The starting design was a 73-residue minibinder directed against a PqqD family protein from Bacillota.

Target sequence: MKKMEKSIKIVRQDNGAVVFDKSTGIYFQTNDVGVYILECLSKDIDIKSIIEKIVSEFGINIKQAESDVKEFIKSLREVGLY

Starting binder sequence: MLTVFIFKDNEKAAEIGKKAYDALMKGEISEEELKEFLLDELDKADGIDELEVIVFIDGKKMRFLLEKRNKNN

Co-folded model of the target and the binder:
């Protein structure tokens, strides 16, 4: 549940961030939307609130934000980070 | 659009992936050019013989399992 906390290091870049999870040895690169989702998950913000925050922060429509959040979480589960 | 590149067990692999990610986001390469770009970077890199990258682009999953094309270099 709290895999995204202190074991994860986020290094911000021009087009997003590189994220390292020491417990799994996994590095990943994602865009600003993905970084925002990670930060929300690390603060235990619920998925509905994350979607609303993404709409507000990035100006994308709510269906796209919902799809992005769901896909991001699915990718984390597939590689064992969530 | 959410794009994720995932690398395992190697800081050199992460460096290569970062270059590919940057090139893709800047429009310098296309999705179709991604494999060749990764191979070229792998061939140039010291200290790494293999590259595994998992890429998620707009719900599409791609996996690259690449080896240096000439290990005698």
């Amino acid at each position: 549940m709290k895999k995204m906390e202190k074991s994860i290091k986020i290094v911000r870049q021009d087009n997003g961030a590189v994220v390292f999870d020491k417990s799994t040895g996994i590095y990943f690169q994602t865009n600003d939307v993905g970084v925002y989702i990670l930060e929300c998950l690390s603060k235990d913000i619920d998925i509905k609130s994350i979607i609303e925050k993404i709409v507000s922060e990035f100006g994308i429509n709510i269906k796209q934000a919902e799809s992005d959040v769901k896909e991001f979480i699915k990718s984390l589960r597939e590689v064992g980070l969530y | 659009m959410l794009t994720v590149f995932i690398f395992k067990d190697n800081e050199k692999a992460a460096e290569i992936g970062k270059k590919a990610y940057d090139a893709l986001m800047k429009g310098e390469i296309s999705e179709e050019e991604l494999k060749e770009f990764l191979l070229d970077e792998l061939d140039k890199a010291d200290g790494i013989d293999e590259l595994e990258v998992i890429v998620f682009i707009d719900g599409k999953k791609m996996r690259f399992l690449l080896e240096k094309r000439n290990k005698n270099n």

All structures and outcomes described here are unverified predictions from a computational model, not measurements.

The binder's first strand lay along the target strand running from G25 to T30, with binder F5, F7 and D9 pairing through their backbones with target Q29, Y27 and G25. Binder L2, V4 and I6 covered a largely nonpolar surface that included target F28, F72 and V79. The binder's first helix rested against target Q13, Y27 and Q29, while binder F56 and K61 met the target helix bearing S75 and E78. Each mutant was compared with the parent sequence, meaning the best design up to that point.

## Mutant 1: D9A+K18H+K61R

The predicted effect of D9A+K18H+K61R on binding was detrimental. Binder A9 lost the backbone hydrogen bond that D9 had made with target G25. Binder H18 left target Q13 to pack on V18 and hydrogen-bond to Q29, and binder R61 preserved the salt bridge to target E78. Weaker strand pairing may have been responsible, but the three replacements could not be separated. None was kept.

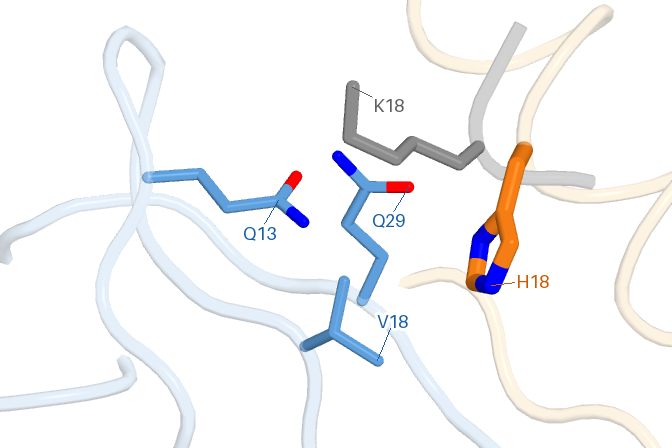
K18H beside target Q13, V18 and Q29, with the old side chain in gray, the new one in orange and target residues in blue. Each close-up shows one of several predicted models, with close polar atoms joined by dashes; the discussion ignores those that don't recur across predictions.

## Mutant 2: V4F

With V4F, predicted binding rose relative to the parent sequence. In the binder's first strand, valine had packed on target F28 and F72, whereas phenylalanine reached target T30, F72 and S75. The larger ring probably filled the space between the target's strand and helix more completely. Nearby, binder F56 shifted from target S75 to D68, and binder K61 gained a salt bridge to target E71. V4F was carried forward.

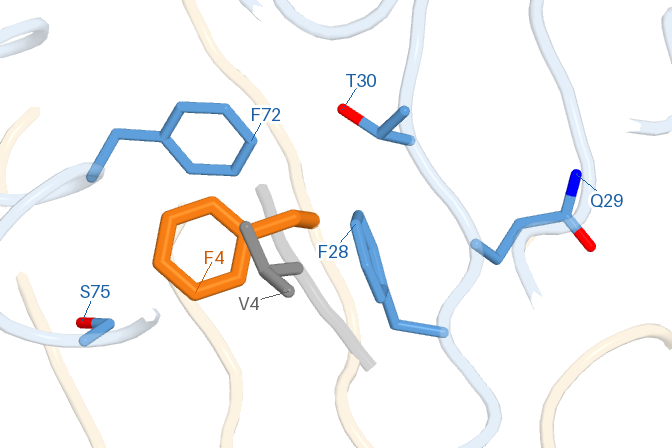
V4F among target F28, T30, F72 and S75.

## Mutant 3: T3I+N10S+Y21K

The T3I+N10S+Y21K mutant improved on the modelled binding of its parent. Binder I3 retained threonine's contacts with target T30 and N31, and loop position 10 only grazed target Y27 before and after. In the binder's helix, K21 exchanged tyrosine's hydrogen bonds to the target backbone for bonds to Q13 and N15, still packing on Q29 and T30. A flexible lysine may suit these polar partners, although no replacement could be credited individually. All three entered the parent sequence.

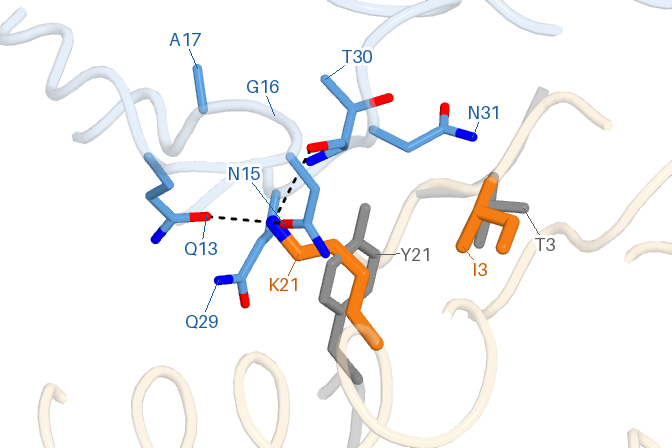
Y21K and T3I near target Q13, N15, Q29, T30 and N31.

## Mutant 4: F5Y

Introducing F5Y greatly decreased the binder's predicted affinity. Either residue paired with target Q29 through the backbone, and binder F7 gained packing on Q29, so the contacts did not explain the loss. The added hydroxyl may have been poorly accommodated within the binder itself. The replacement was dropped.

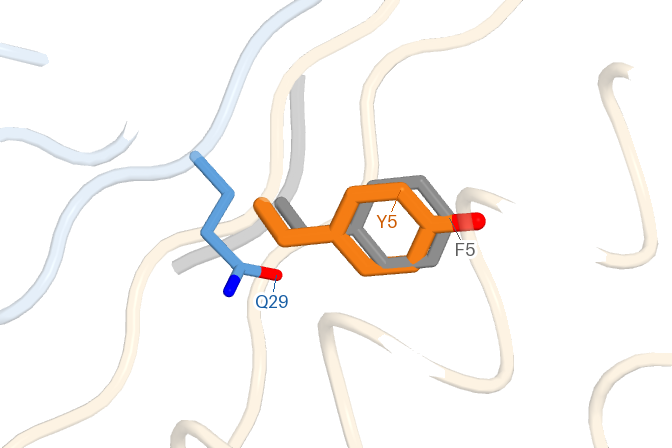
F5Y opposite target Q29.

## Mutant 5: F7V

The computed effect of F7V on binding was strongly favorable. Valine preserved the backbone pairing with target Y27 but gave up phenylalanine's packing on that residue, while binder A14 gained a backbone hydrogen bond to target Q29. Valine is well suited to strands, and its smaller size may have let the binder's helix settle closer to the target. F7V joined the parent sequence.

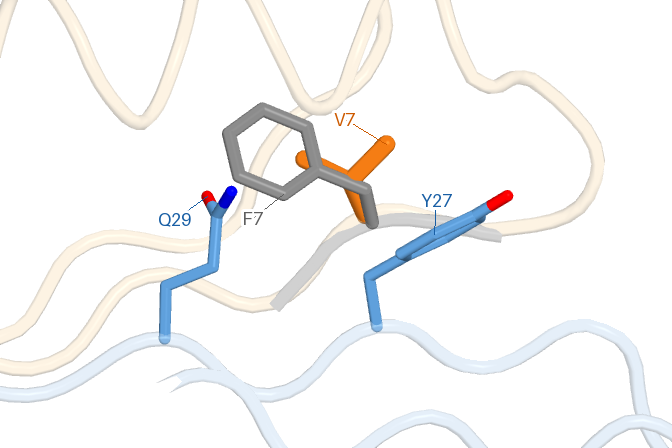
F7V beside target Y27 and Q29.

## Mutant 6: I6L

With I6L, predicted binding fell far below that of the parent. Isoleucine in the binder's first strand had packed on target I26, F28 and V79; leucine kept F28 and V79 but lost I26. Since the two are isomers, the site appeared to depend on shape, with branching near the backbone perhaps aiding both fit and strand geometry. I6 was retained.

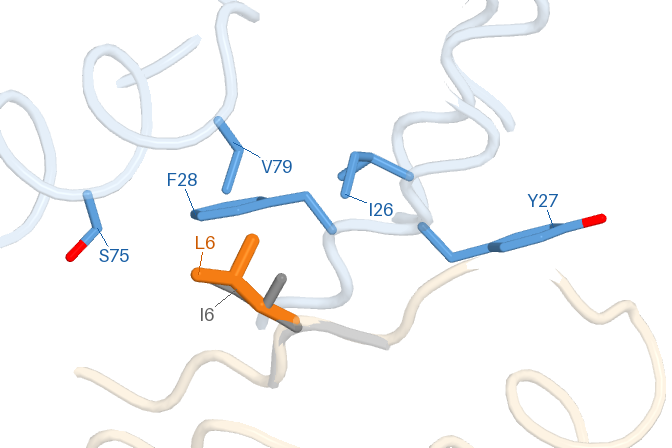
I6L against target I26, F28 and V79.

## Mutant 7: D9E

The D9E mutant sharply reduced modelled binding. The backbone bond to target G25 survived, but binder I6 lost its packing on target I26. Because the charge was unchanged, the longer side chain may have disturbed the loop that ends the binder's first strand. A specific need for aspartate would also be consistent with the mutant containing D9A. D9 stayed.

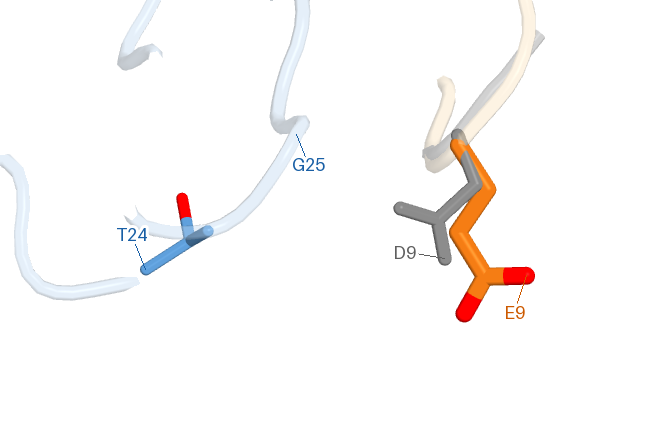
D9E near target T24 and G25.

## Mutant 8: E11P

Introducing E11P lowered the expected affinity. Both residues, early in the binder's first helix, made only marginal contact with target Y27, so the interface offered no clear explanation. Proline may have constrained the local backbone unfavorably, and it was not adopted.

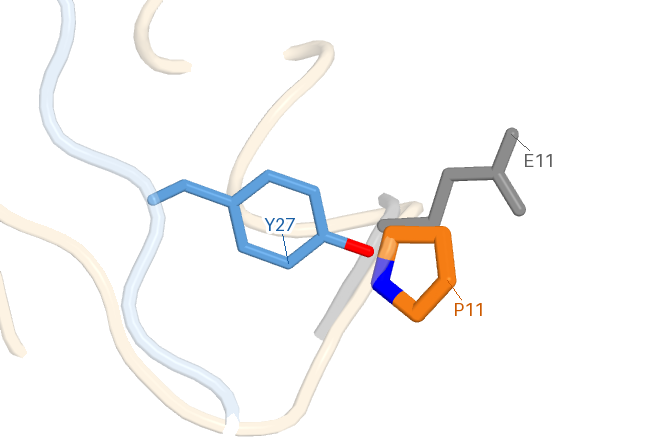
E11P near target Y27.

## Mutant 9: F56L

The predicted effect of F56L on binding was severely detrimental. In the binder's second strand, phenylalanine had packed on target D68 and E71, whereas leucine packed on E71 and F72. New contacts appeared, including backbone hydrogen bonds from binder D58 and G59 to target Q64 and D68. However, binder I6, A14 and K61 lost their contacts with target I26, Q29 and E71, respectively. The ring therefore seemed to help seat the whole binder, and F56 was kept.

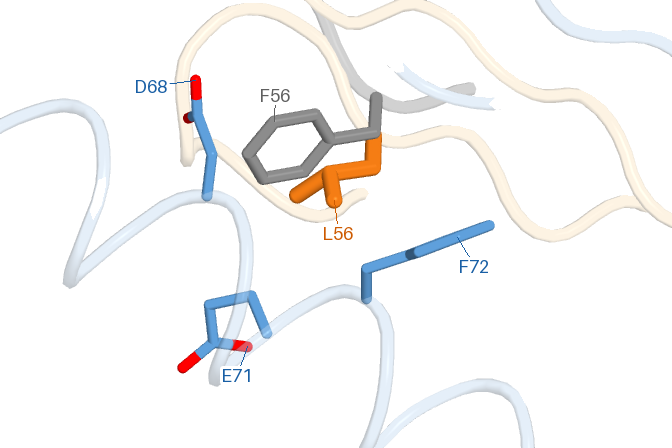
F56L against target D68, E71 and F72.

## Mutant 10: F5N+D22G+M25A

With F5N+D22G+M25A, predicted binding dropped steeply, and the model could not place the binder reliably. In the parent, binder F5 had paired with target Q29, while helix residues D22 and M25 had hydrogen-bonded to target N15 and packed on N31, respectively. Removing these side chains could have weakened the fold, the interface or both, with no single cause identifiable. The mutant was discarded.

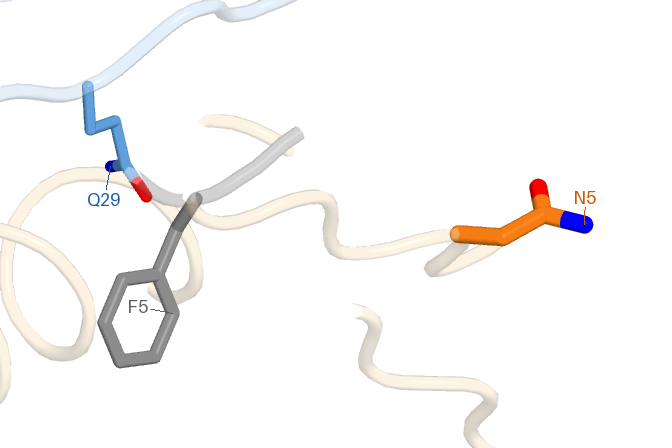
F5N near target Q29, with the mutant superimposed on the parent's pose.

## Mutant 11: L2G

The L2G mutant greatly reduced computed binding and yielded no dependable arrangement of the complex. Leucine, in the binder's N-terminal loop, had packed on target V33, D68 and F72. Glycine has no side chain to cover that surface and makes the backbone more flexible, which suggested that L2 anchored this end of the binder. L2 remained.

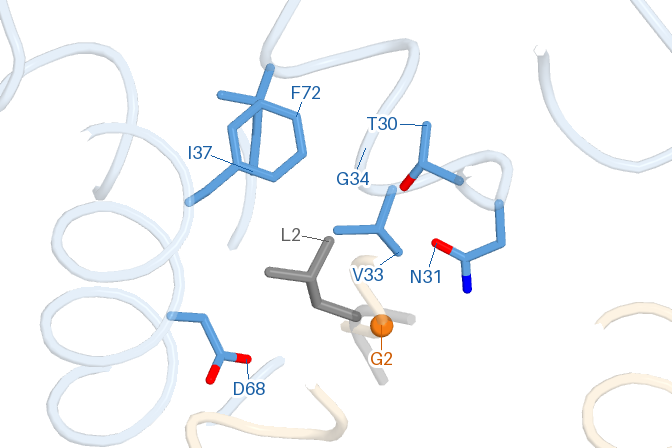
L2G near target V33, D68 and F72, with the mutant superimposed on the parent's pose.

## Mutant 12: F4Y

Introducing F4Y left the predicted affinity essentially unchanged. Tyrosine reproduced the parent's packing on target F28, T30, F72 and S75, and added hydrogen bonds to S75 and the backbone of E71. These bonds may only have repaid the cost of removing water from the hydroxyl, leaving the ring as the useful feature. The parent kept F4.

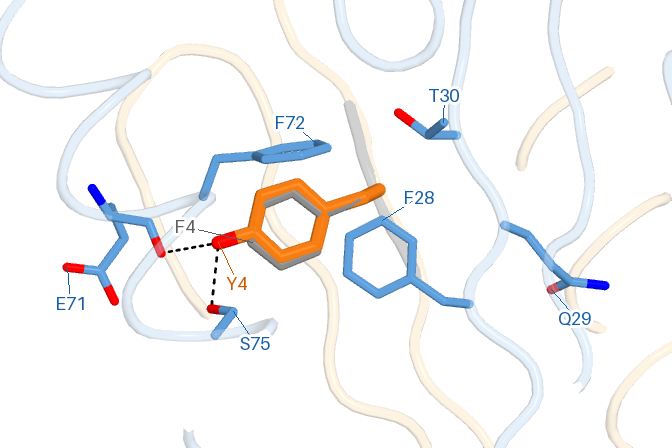
F4Y among target F28, T30, E71, F72 and S75.

## Mutant 13: G59H

The modelled effect of G59H on binding was neutral. Glycine in this binder loop had scarcely reached target Q64 and D68, whereas histidine packed on and hydrogen-bonded to both. Such polar contacts at the rim compete with water, which may explain why they added little. The parent was unchanged.

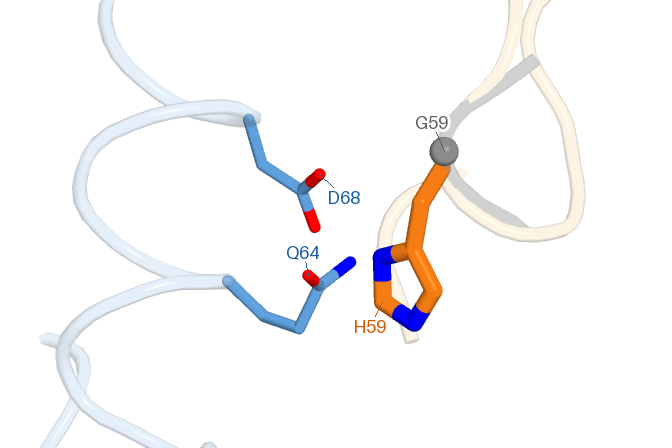
G59H beside target Q64 and D68.

## Mutant 14: F5W

With F5W, predicted binding was far weaker than the parent's. Tryptophan maintained the backbone pairing with target Q29 and added packing on it, so no lost contact accounted for the result. Together with F5Y, this suggested a space closely fitted to phenylalanine, perhaps within the binder's own fold. F5 was retained.

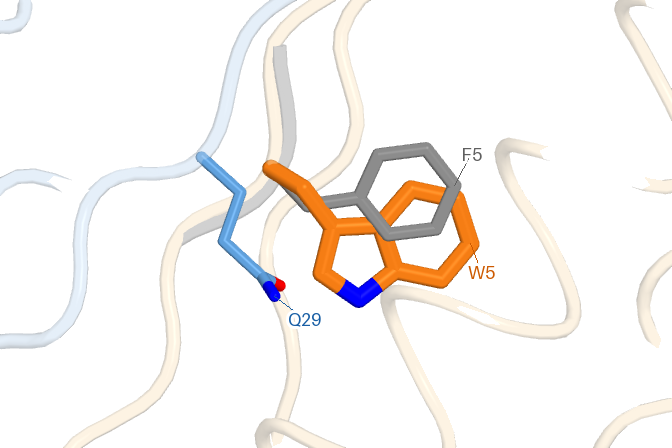
F5W opposite target Q29.

## Mutant 15: F4G+F5R+D9E

The F4G+F5R+D9E mutant severely reduced expected binding, and its position on the target became uncertain. It removed the binder ring that had packed on target F28, T30, F72 and S75, put a charge at the strand position paired with target Q29, and repeated D9E, which had been harmful alone. Any of these could have contributed, and none was carried forward.

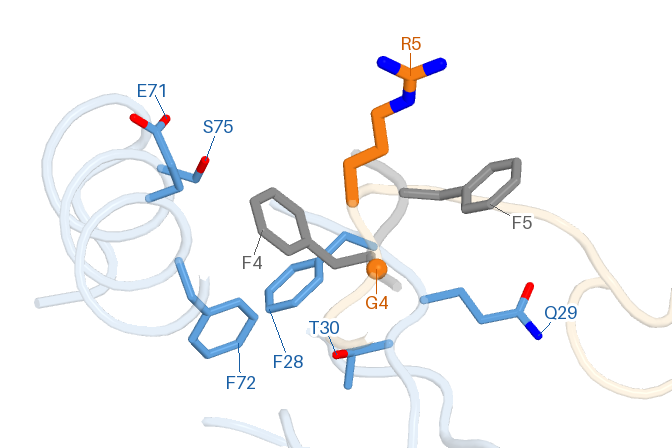
F4G and F5R near target F28, Q29, T30, F72 and S75.

## Mutant 16: I3N

Introducing I3N greatly decreased the predicted affinity. Asparagine made the same contacts with target T30 and N31 as isoleucine, but binder A14, K18 and K21 lost contacts with target Q29, Q13 and T30, respectively. Isoleucine and the original threonine both branch near the backbone, a shape that may have supported the binder's helix against the target. I3 stayed.

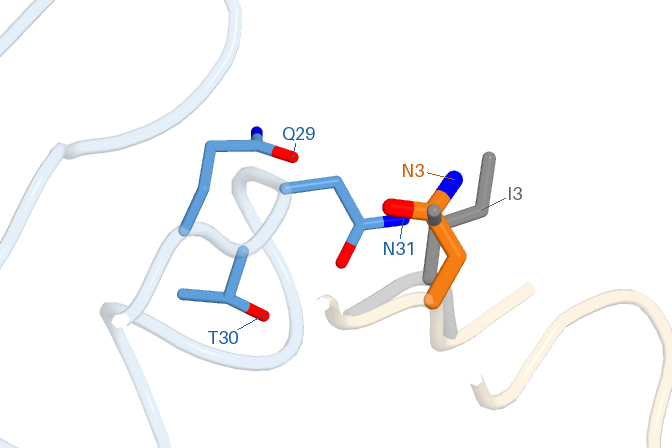
I3N beside target Q29, T30 and N31.

## Mutant 17: L2I+F5L+E11N

The computed effect of L2I+F5L+E11N on binding was strongly detrimental, and no reliable complex emerged. The replacements reshaped the binder side chain that had covered target V33, D68 and F72, removed the ring from the residue paired with target Q29, and altered a helix position peripheral to target Y27. Positions 2 and 5 were plausible causes, given their earlier sensitivity, but neither was isolated here. The mutant was set aside.

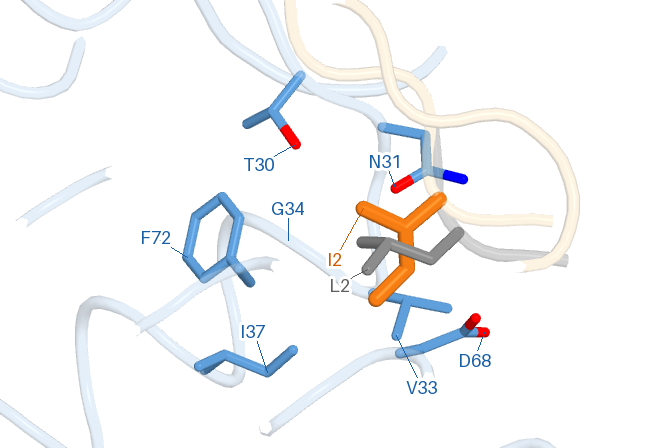
L2I near target V33, D68 and F72.

## The final design

The best design came from mutant 5 and carried T3I+V4F+F7V+N10S+Y21K. Its predicted binding was far better than that of the starting design, and its interface was modelled with confidence.

Final binder sequence: MLIFFIVKDSEKAAEIGKKAKDALMKGEISEEELKEFLLDELDKADGIDELEVIVFIDGKKMRFLLEKRNKNN

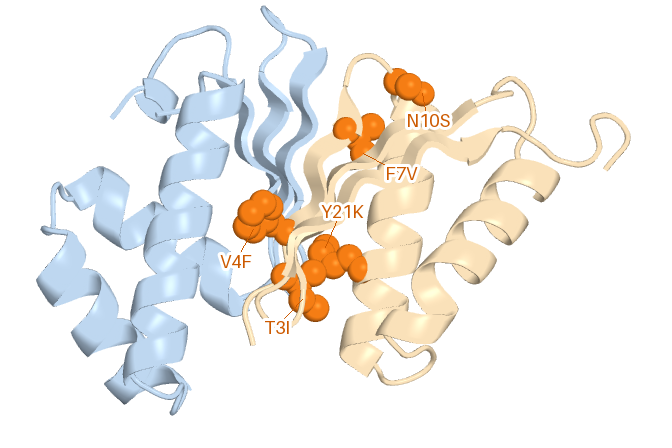
The final complex, with the target in pale blue, the binder in pale orange and the side chains that differ from the start as orange spheres.

The predictions favored a binder that paired its backbone with target G25, Y27, Q29 and N31 and covered the adjoining nonpolar surface with well-fitted side chains. On the binder, this meant leucine at position 2 against target V33 and F72, phenylalanine or tyrosine at 4 between target F28 and F72, and isoleucine at 6 against target I26, F28 and V79. Phenylalanine at 56 was preferred against target D68 and E71, with binder K61 supplying a positive charge for target E71 and E78.

The supporting binder positions favored a branched residue at 3, phenylalanine at 5, the compact valine at 7 and aspartate at 9. Lysine at 21 appeared compatible with the polar patch around target N15, though it was never tested alone. The predictions argued against glycine at 2, asparagine at 3, larger rings at 5, leucine at 6 or 56, glutamate at 9 and proline at 11. Extra hydrogen bonds to the target's helix brought no clear predicted gain, so the better guide was side-chain shape along the paired strand.